Target, the eukaryotic NHP2-like protein 1 homolog: MADSSNNEKAKPLADSKLTLTILDLIQQSNNLGQLKKGANECTKAVSRSTAEFVVLAADAEPLEILLHIPLLCEDKNIPYVFVSSKSELGRACDVSRPVVACAVTVDDKSQLKSQITNVKDSLDRLWIV

Starting binder, a nanobody: DVQLVESGGGLVQPGGSLRLSCAASGRTSSIYAMGWFRQAPGKEREFIGAIIWSSGSTYYALSEKGRFTISRDNSKNTLYLQMNSLRPEDTAVYYCAALADGDGGFGGFEVYWGQGTLVTVSS

Here is the predicted structure of the unmutated complex.
């Protein structure tokens, strides 16, 4: 089957600068055990309201099968954003293959609280504008 | 590998109903999600809806008007599409897709497609 990825369905999409900030935070979150990787674990974290925010890859194929995650995030009032590359997301997650979805998890004692808050504020601006 | 075989397509009159099946075989324990797509001649592939295999949760394309219902039989690794109130514009080849993931989805997906089953709605 031909690639049928559709950028109009992958909204909001982080620009290049925000993407770098998000990927760096994902690496740091992984190092502290605050990251769920993959669509299944991400979905569980959102359903249980243990996710601070969710990151999805806009080049997932077929993208439509992931779109239940944005819908669930909206129901749970959890911010989400797309980045352009599942390969880059996979590297940020410290795995040797693409990752299509991940979630940074809640930890009240986290050293990353201020960075997570800053990203969530940036994501809120994407939705308002 | 995961193999998918669709069945149940055919000719049906407008207003009629049809139930499509998609039987999965092979490494079915790795299936994360299965879904239905369709493609009419000369048009782009259109998503219909999908089911998350572990939870049984379904979701449908925003354009879906509630005439189609997705279900599964987990013991048979079979996905179903119930189509009601069929219209000529539903004429298409219907495809089943499976997203397989050997370790809970963290490494991405392998996508498997069936061969398609033709549905023709004609008066």
């Amino acid at each position: 089957m031909a690639d049928s990825s559709n950028n109009e369905k992958a909204k909001p999409l982080a620009d290049s600068k925000l993407t770098l900030t998000i990927l760096d935070l994902i690496q740091q979150s992984n190092n502290l055990g605050q990251l769920k990787k993959g669509a299944n674990e991400c979905t569980k974290a959102v359903s249980r309201s243990t996710a601070e925010f969710v990151v999805l890859a806009a080049d997932a194929e077929p993208l439509e099968i992931l779109l239940h995650i944005p819908l669930l995030c909206e129901d749970k009032n959890i911010p989400y954003v797309f980045v352009s590359s599942k390969s880059e997301l996979g590297r940020a997650c410290d795995v040797s293959r693409p990752v299509v979805a991940c979630a940074v998890t809640v930890d009240d004692k986290s050293q990353l609280k201020s960075q997570i808050t800053n990203v969530k504020d940036s994501l809120d601006r994407l939705w308002i504008v | 590998d995961v193999q998918l075989v669709e069945s149940g397509g055919g000719l049906v009159q407008p207003g009629g109903s049809l139930r499509l099946s998609c039987a999965a075989s092979g490494r079915t324990s790795s299936i994360y999600a299965m879904g239905w797509f369709r493609q009419a001649p000369g048009k782009e592939r259109e998503f219909i809806g999908a089911i998350i295999w572990s939870s049984g949760s379904t979701y449908y394309a925003l354009s879906e008007k509630g005439r189609f219902t997705i279900s599964r039989d987990n013991s048979k690794n079979t996905l179903y599409l119930q189509m009601n109130s069929l219209r000529p514009e539903d004429t298409a080849v219907y495809y089943c897709a499976a997203l397989a993931d050997g370790d809970g989805g963290f490494g991405g997906f392998e996508v498997y497609w069936g061969q398609g089953t033709l549905v023709t709605v004609s008066s």

The target site spans two helical stretches, Ala39 to Thr43 and Glu64 to Ile69, and loops carrying Pro62 and Val95 to Val100. At the start, the binder's CDR1 and CDR2 meet at target His68, its framework lies against target Pro62, Glu64 and Ile65, and its CDR3 reaches across to target Arg97. Numbering is sequential along each chain and follows no antibody scheme.

Every binding outcome here comes from a prediction, and the structures too are computed rather than measured. Each trial is compared with the parent sequence, the best design so far, and only an improvement replaces it.

## Trial 1

What does Val111Leu do in CDR3?

Result: The modelled interaction gets much weaker. Binder Val111 rests against target Pro62, while the leucine variant cannot be placed reliably. Both side chains are hydrophobic, so size or shape probably matters here.

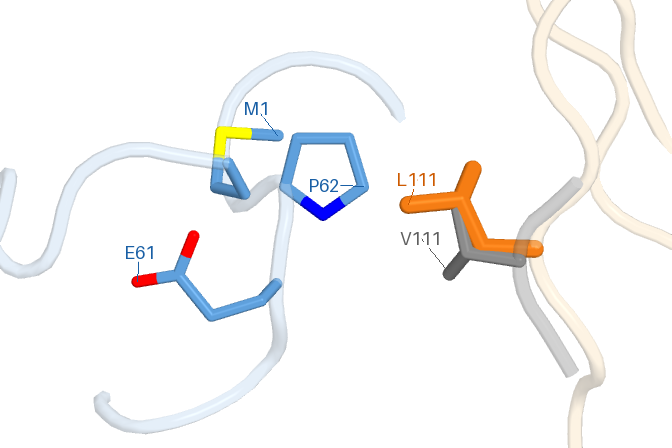
Val111Leu near target Glu61 and Pro62, with the old side chain gray, the new one orange and target residues blue. Only one of the repeated predictions is pictured each time, with dashes for its possible hydrogen bonds; only those that persist from model to model count as bonds in the text.

## Trial 2

How does Tyr59Asn + Gly108Trp fare?

Result: It is predicted to bind worse. Binder Tyr59, in CDR2, lies against target Glu64, Ile65 and His68 and hydrogen-bonds to the backbone of the first two. Binder Gly108, in CDR3, shares a backbone hydrogen bond with target Pro98. The variant has no dependable pose; either the lost ring or the added bulk could be responsible.

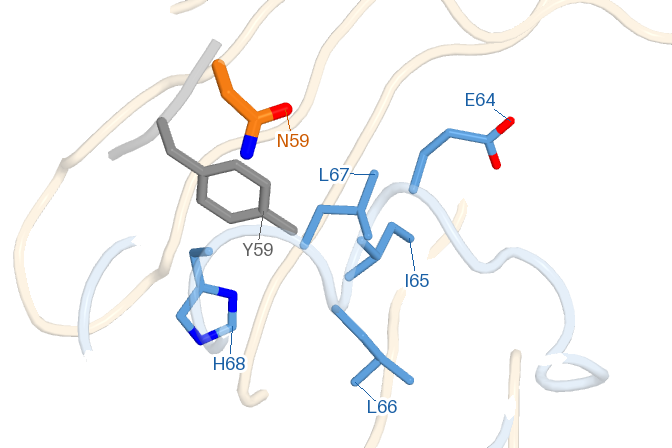
Tyr59Asn beside target Glu64 through His68.

## Trial 3

What follows from Gly104Pro in CDR3?

Result: The modelled interaction gets stronger, and the mutation is kept. Binder Gly104 only grazes target Gly38 through Glu41, and proline makes no lasting contact. Nearby, binder Asp101 gains packing against target Gly38 and Ala39 and a hydrogen bond to the latter's backbone, while binder Asp103 loses its salt bridge to target Arg97. Proline restricts the backbone and may favor a loop shape that seats the binder's Asp101.

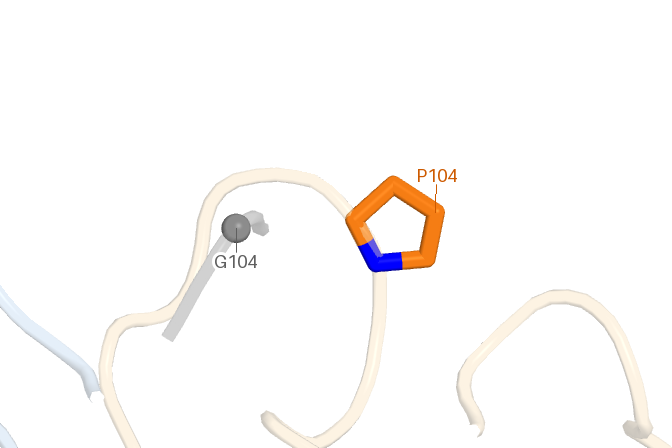
Gly104Pro, with the old binder laid onto the new pose and no target residue close enough to draw.

## Trial 4

What is the effect of Asp101Tyr + Val111Gly, both in CDR3?

Result: The variant is a far poorer predicted binder. It gives up the aspartate that hydrogen-bonds to the backbone of target Ala39 and Asn40, and the valine that touches target Pro62. No trustworthy pose emerges, and the two effects cannot be separated.

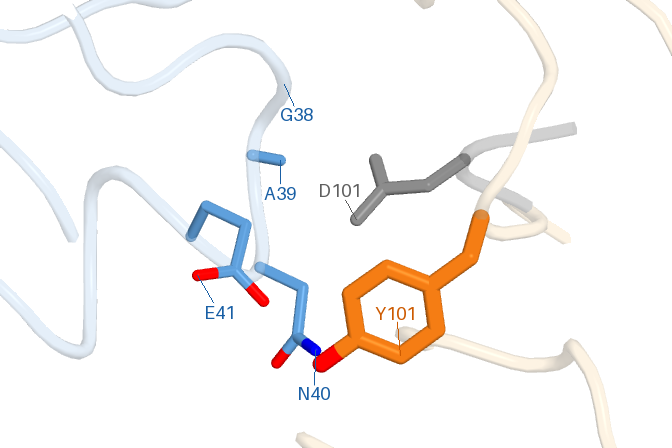
Asp101Tyr laid onto the parent's pose, near target Gly38 through Glu41.

## Trial 5

Does Ile52Tyr + Gly107Tyr help or hurt?

Result: It underperforms badly in silico. Binder Ile52, in CDR2, leans on target His68, and binder Gly107, in CDR3, skims target Lys37, Gly38, Pro98 and Val99. Aromatic rings might crowd either spot, but the variant's placement is too uncertain to tell.

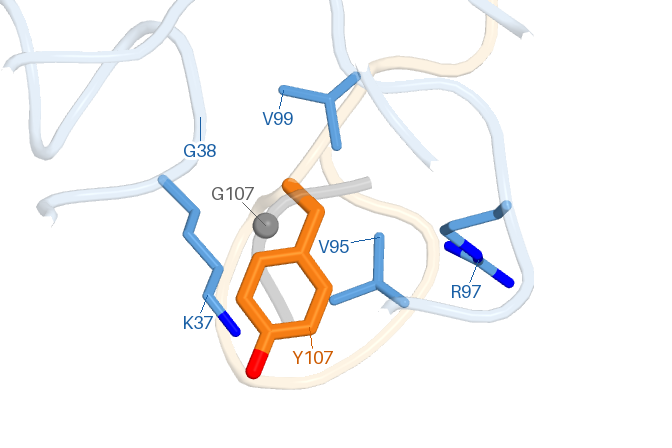
Gly107Tyr among target Lys37, Gly38, Val95, Arg97 and Val99.

## Trial 6

What happens when Asp101Arg reverses a charge?

Result: The design is predicted to bind far worse, with no reliable pose. Aspartate can accept hydrogen bonds from the backbone NH groups of target Ala39 and Asn40, where a helix begins. Arginine, a long, positive donor, probably cannot fill that role.

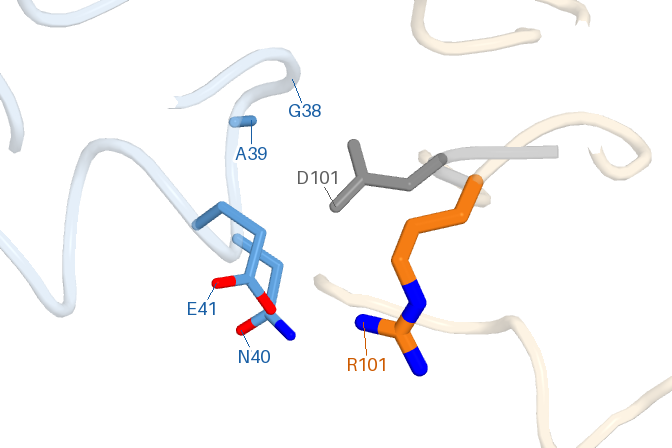
Asp101Arg laid onto the parent's pose, beside target Gly38 through Glu41.

## Trial 7

How does Asp101Ser, with its small polar side chain, compare?

Result: It is predicted to weaken binding greatly, and the complex cannot be modelled with confidence. Serine can form hydrogen bonds, so the target backbone at Ala39 and Asn40 seems to need aspartate's charge or reach as well.

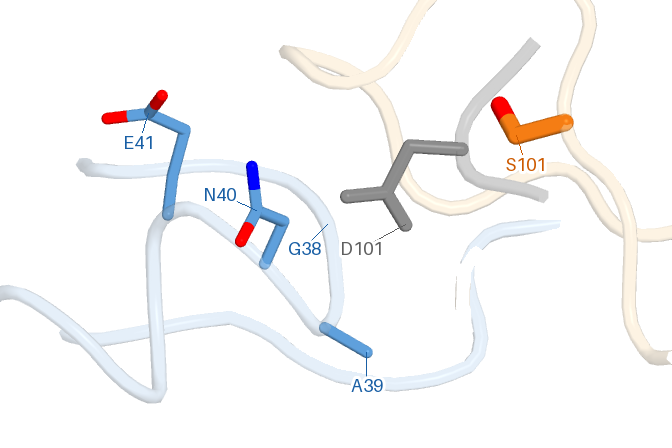
Asp101Ser next to target Gly38 through Glu41.

## Trial 8

What does Val111Asn do?

Result: The modelled interaction gets far weaker, and no dependable pose is found. A polar amide replaces the hydrocarbon against target Pro62. Together with the leucine variant, this suggests a preference for something both compact and nonpolar.

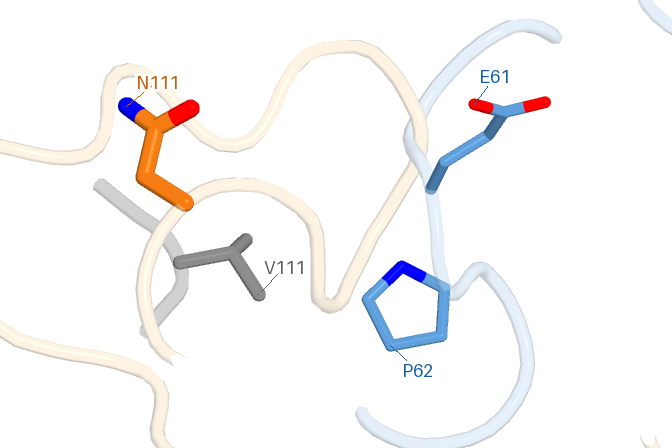
Val111Asn laid onto the parent's pose, near target Glu61 and Pro62.

## Trial 9

How do two serines, Tyr32Ser + Gly108Ser, perform?

Result: The pair underperforms in silico. Binder Tyr32, in CDR1, contacts target Ala39, Asn40, Thr43 and His68, hydrogen-bonding to the last two; serine reaches only the first two. Binder Ser108 and Leu99 gain contact with target Arg97 and Ala39 respectively, but binder Asp101 loses its packing. The missing ring is a plausible cause, though it is not tested alone.

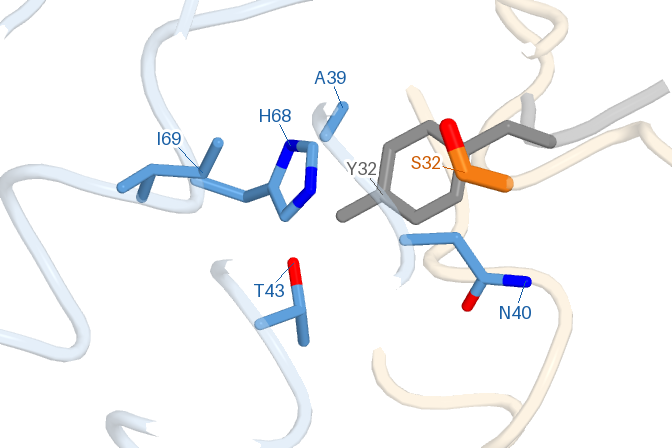
Tyr32Ser with target Ala39, Asn40, Thr43, His68 and Ile69.

## Trial 10

What comes of Ser30Asn + Phe109Val, in CDR1 and CDR3?

Result: The design is predicted to bind far better, and both mutations join the parent sequence. Binder Ser30 has no stable contact, whereas Asn30 hydrogen-bonds through its backbone to target Asn40. Binder Val109 keeps phenylalanine's contact with target Val100 and adds packing and a backbone hydrogen bond with target Pro98, perhaps because a smaller side chain lets the loops approach.

Elsewhere, binder Asp101 gains a hydrogen bond to target Asn40, and binder Arg45 a salt bridge to target Glu61. Binder Tyr32 now touches target Ile69, giving up target His68 and its hydrogen bond to target Thr43. Neither mutation can be credited alone.

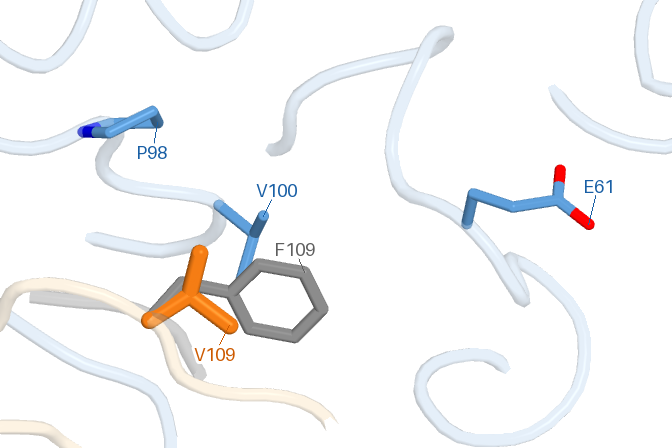
Phe109Val near target Glu61, Pro98 and Val100.

## Trial 11

What does Ser57Asp + Phe106Ser change?

Result: The variant is a better predicted binder and becomes the parent sequence. In CDR2, Asp57 settles against target His68, which serine only brushes. In CDR3, position 106 stays marginal to target Lys37 and Val95, and the binder's Arg45 salt bridge disappears. A carboxylate may suit the histidine, or shedding a little-used ring may help.

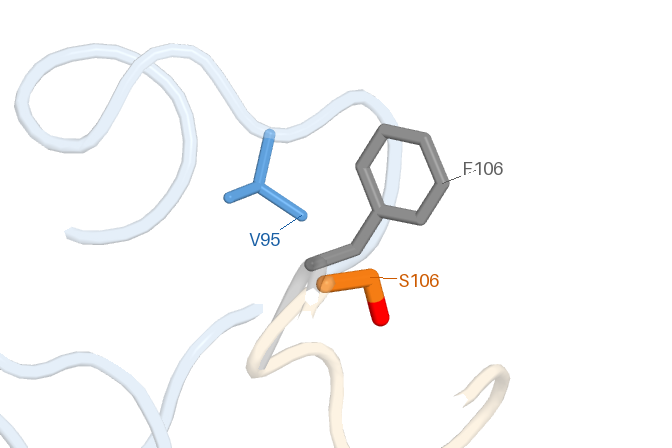
Phe106Ser beside target Val95.

## Trial 12

How does Asp101Leu fare?

Result: It is predicted to bind much worse and cannot be placed reliably. Leucine branches like aspartate, but its side chain cannot hydrogen-bond to target Ala39 or Asn40. Shape alone appears insufficient.

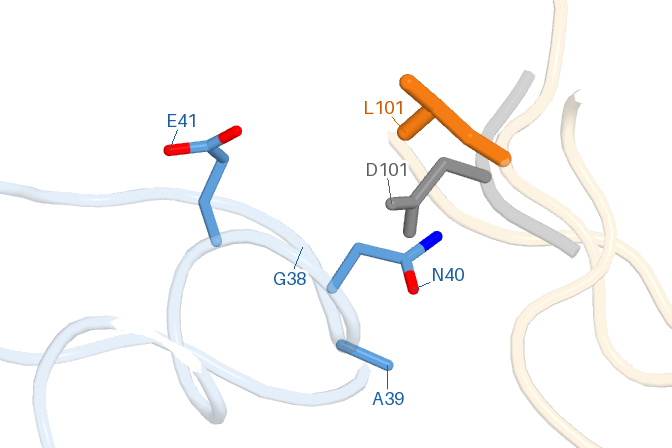
Asp101Leu laid onto the parent's pose, by target Gly38 through Glu41.

## Trial 13

What is the effect of Tyr32Phe + Ile52Leu?

Result: The modelled interaction gets much weaker. Binder Phe32 keeps target Ala39 and Asn40 but loses Thr43 and Ile69, while binder Leu52 touches target Thr43 as well as His68. The pose shifts: binder Asn30 loses its hydrogen bond, and framework Phe37 moves from target Pro62 and Ile65 to Glu64. The lost hydroxyl or altered branching may change how the whole nanobody sits.

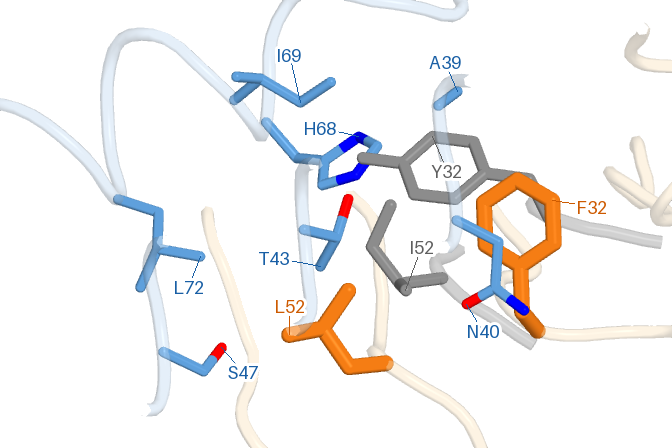
Tyr32Phe + Ile52Leu with target Ala39, Asn40, Thr43, His68 and Ile69.

## Trial 14

How does Ile52Tyr + Gly107Tyr behave on the current parent sequence?

Result: Again it underperforms heavily in silico. This time binder Tyr52 lies against target Ile65 and His68 and hydrogen-bonds to their backbones, while binder Tyr107 meets target Lys37. These apparent gains do not explain the outcome.

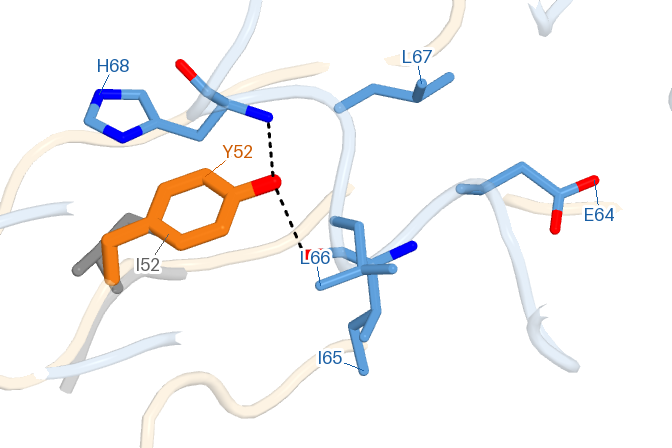
Ile52Tyr alongside target Glu64 through His68.

## Trial 15

What follows from Tyr32Phe + Glu110Leu?

Result: The pair is predicted to weaken binding sharply. Binder Phe32 again loses target Thr43 and Ile69, and leucine in CDR3 forfeits the salt bridge from binder Glu110 to target Arg97. The pose moves, costing binder Asn30 and Tyr59 hydrogen bonds to target Asn40 and Glu64 respectively. Either missing polar group could contribute.

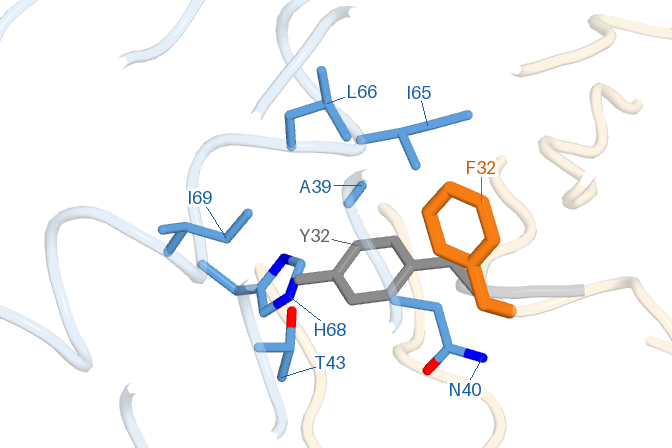
Tyr32Phe among target Ala39, Asn40, Thr43, His68 and Ile69.

## Trial 16

Does Ala97Gly + Gly108Met, both in CDR3, help or hurt?

Result: It gives a much poorer predicted binder. Binder position 97 grazes target Ile65 either way, and binder Met108 rests on target Arg97 where glycine only skims that loop. The contacts offer no clear cause; altered CDR3 flexibility is one possibility.

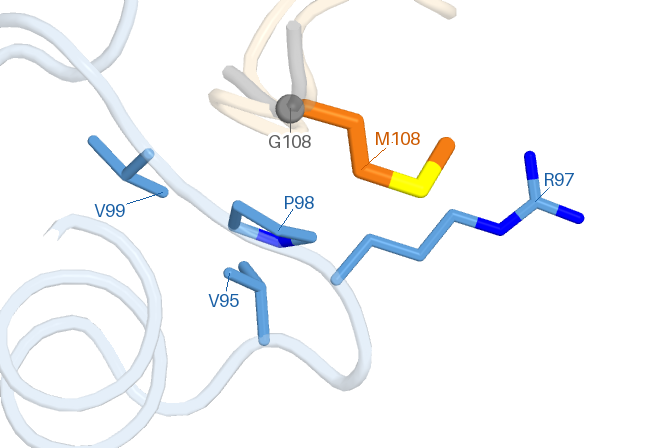
Gly108Met near target Val95, Arg97, Pro98 and Val99.

## Trial 17

What does Asn30Ser + Ile52Ser do?

Result: The design is predicted to bind far worse, with no trustworthy pose. In the parent sequence, these binder positions supply a backbone hydrogen bond to target Asn40 and packing against target His68. Disturbing either might account for the drop.

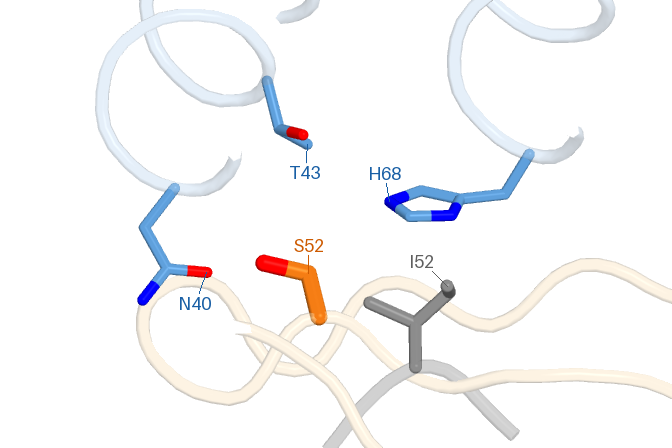
Ile52Ser with target Asn40, Thr43 and His68.

## The final design

The best design comes from trial 11 and carries Ser30Asn + Ser57Asp + Gly104Pro + Phe106Ser + Phe109Val. It is predicted to bind far better than the start, with a confidently modelled interface.

Final sequence: DVQLVESGGGLVQPGGSLRLSCAASGRTSNIYAMGWFRQAPGKEREFIGAIIWSSGDTYYALSEKGRFTISRDNSKNTLYLQMNSLRPEDTAVYYCAALADGDPGSGGVEVYWGQGTLVTVSS

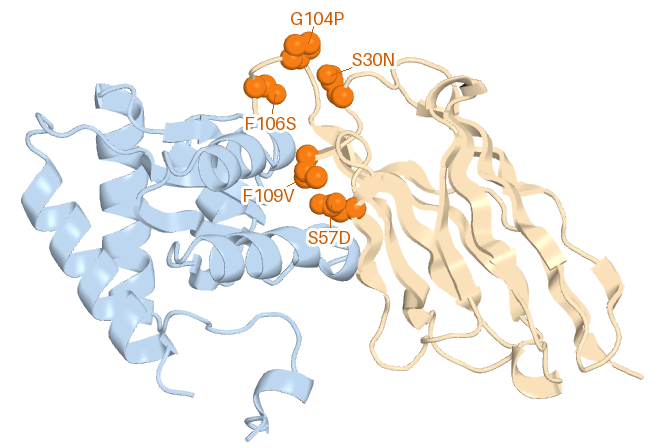
The final complex, with the target pale blue, the binder pale orange and side chains that differ from the start as orange spheres.

The predictions most clearly favor three binder residues, each tested alone: Asp101 to hydrogen-bond with target Ala39 and Asn40, compact nonpolar Val111 against target Pro62, and Pro104, probably to shape CDR3.

Paired mutations give less direct support to the binder's Asn30 and hydroxyl-bearing Tyr32 near target Asn40, its Ile52, Asp57 and Tyr59 around target His68, its small hydrophobic Val109 against target Pro98 and Val100, and its acidic Glu110 opposite target Arg97. Binder Phe37, Phe47, Leu99 and Trp113, never varied, provide hydrophobic cover from target Pro62 to Leu66.

The predictions disfavor replacing binder Asp101 or Val111 and, less certainly, altering its Tyr32 or Ile52 or enlarging its Gly107 or Gly108. Neither a conservative substitution nor an added contact assures better predicted binding at this site.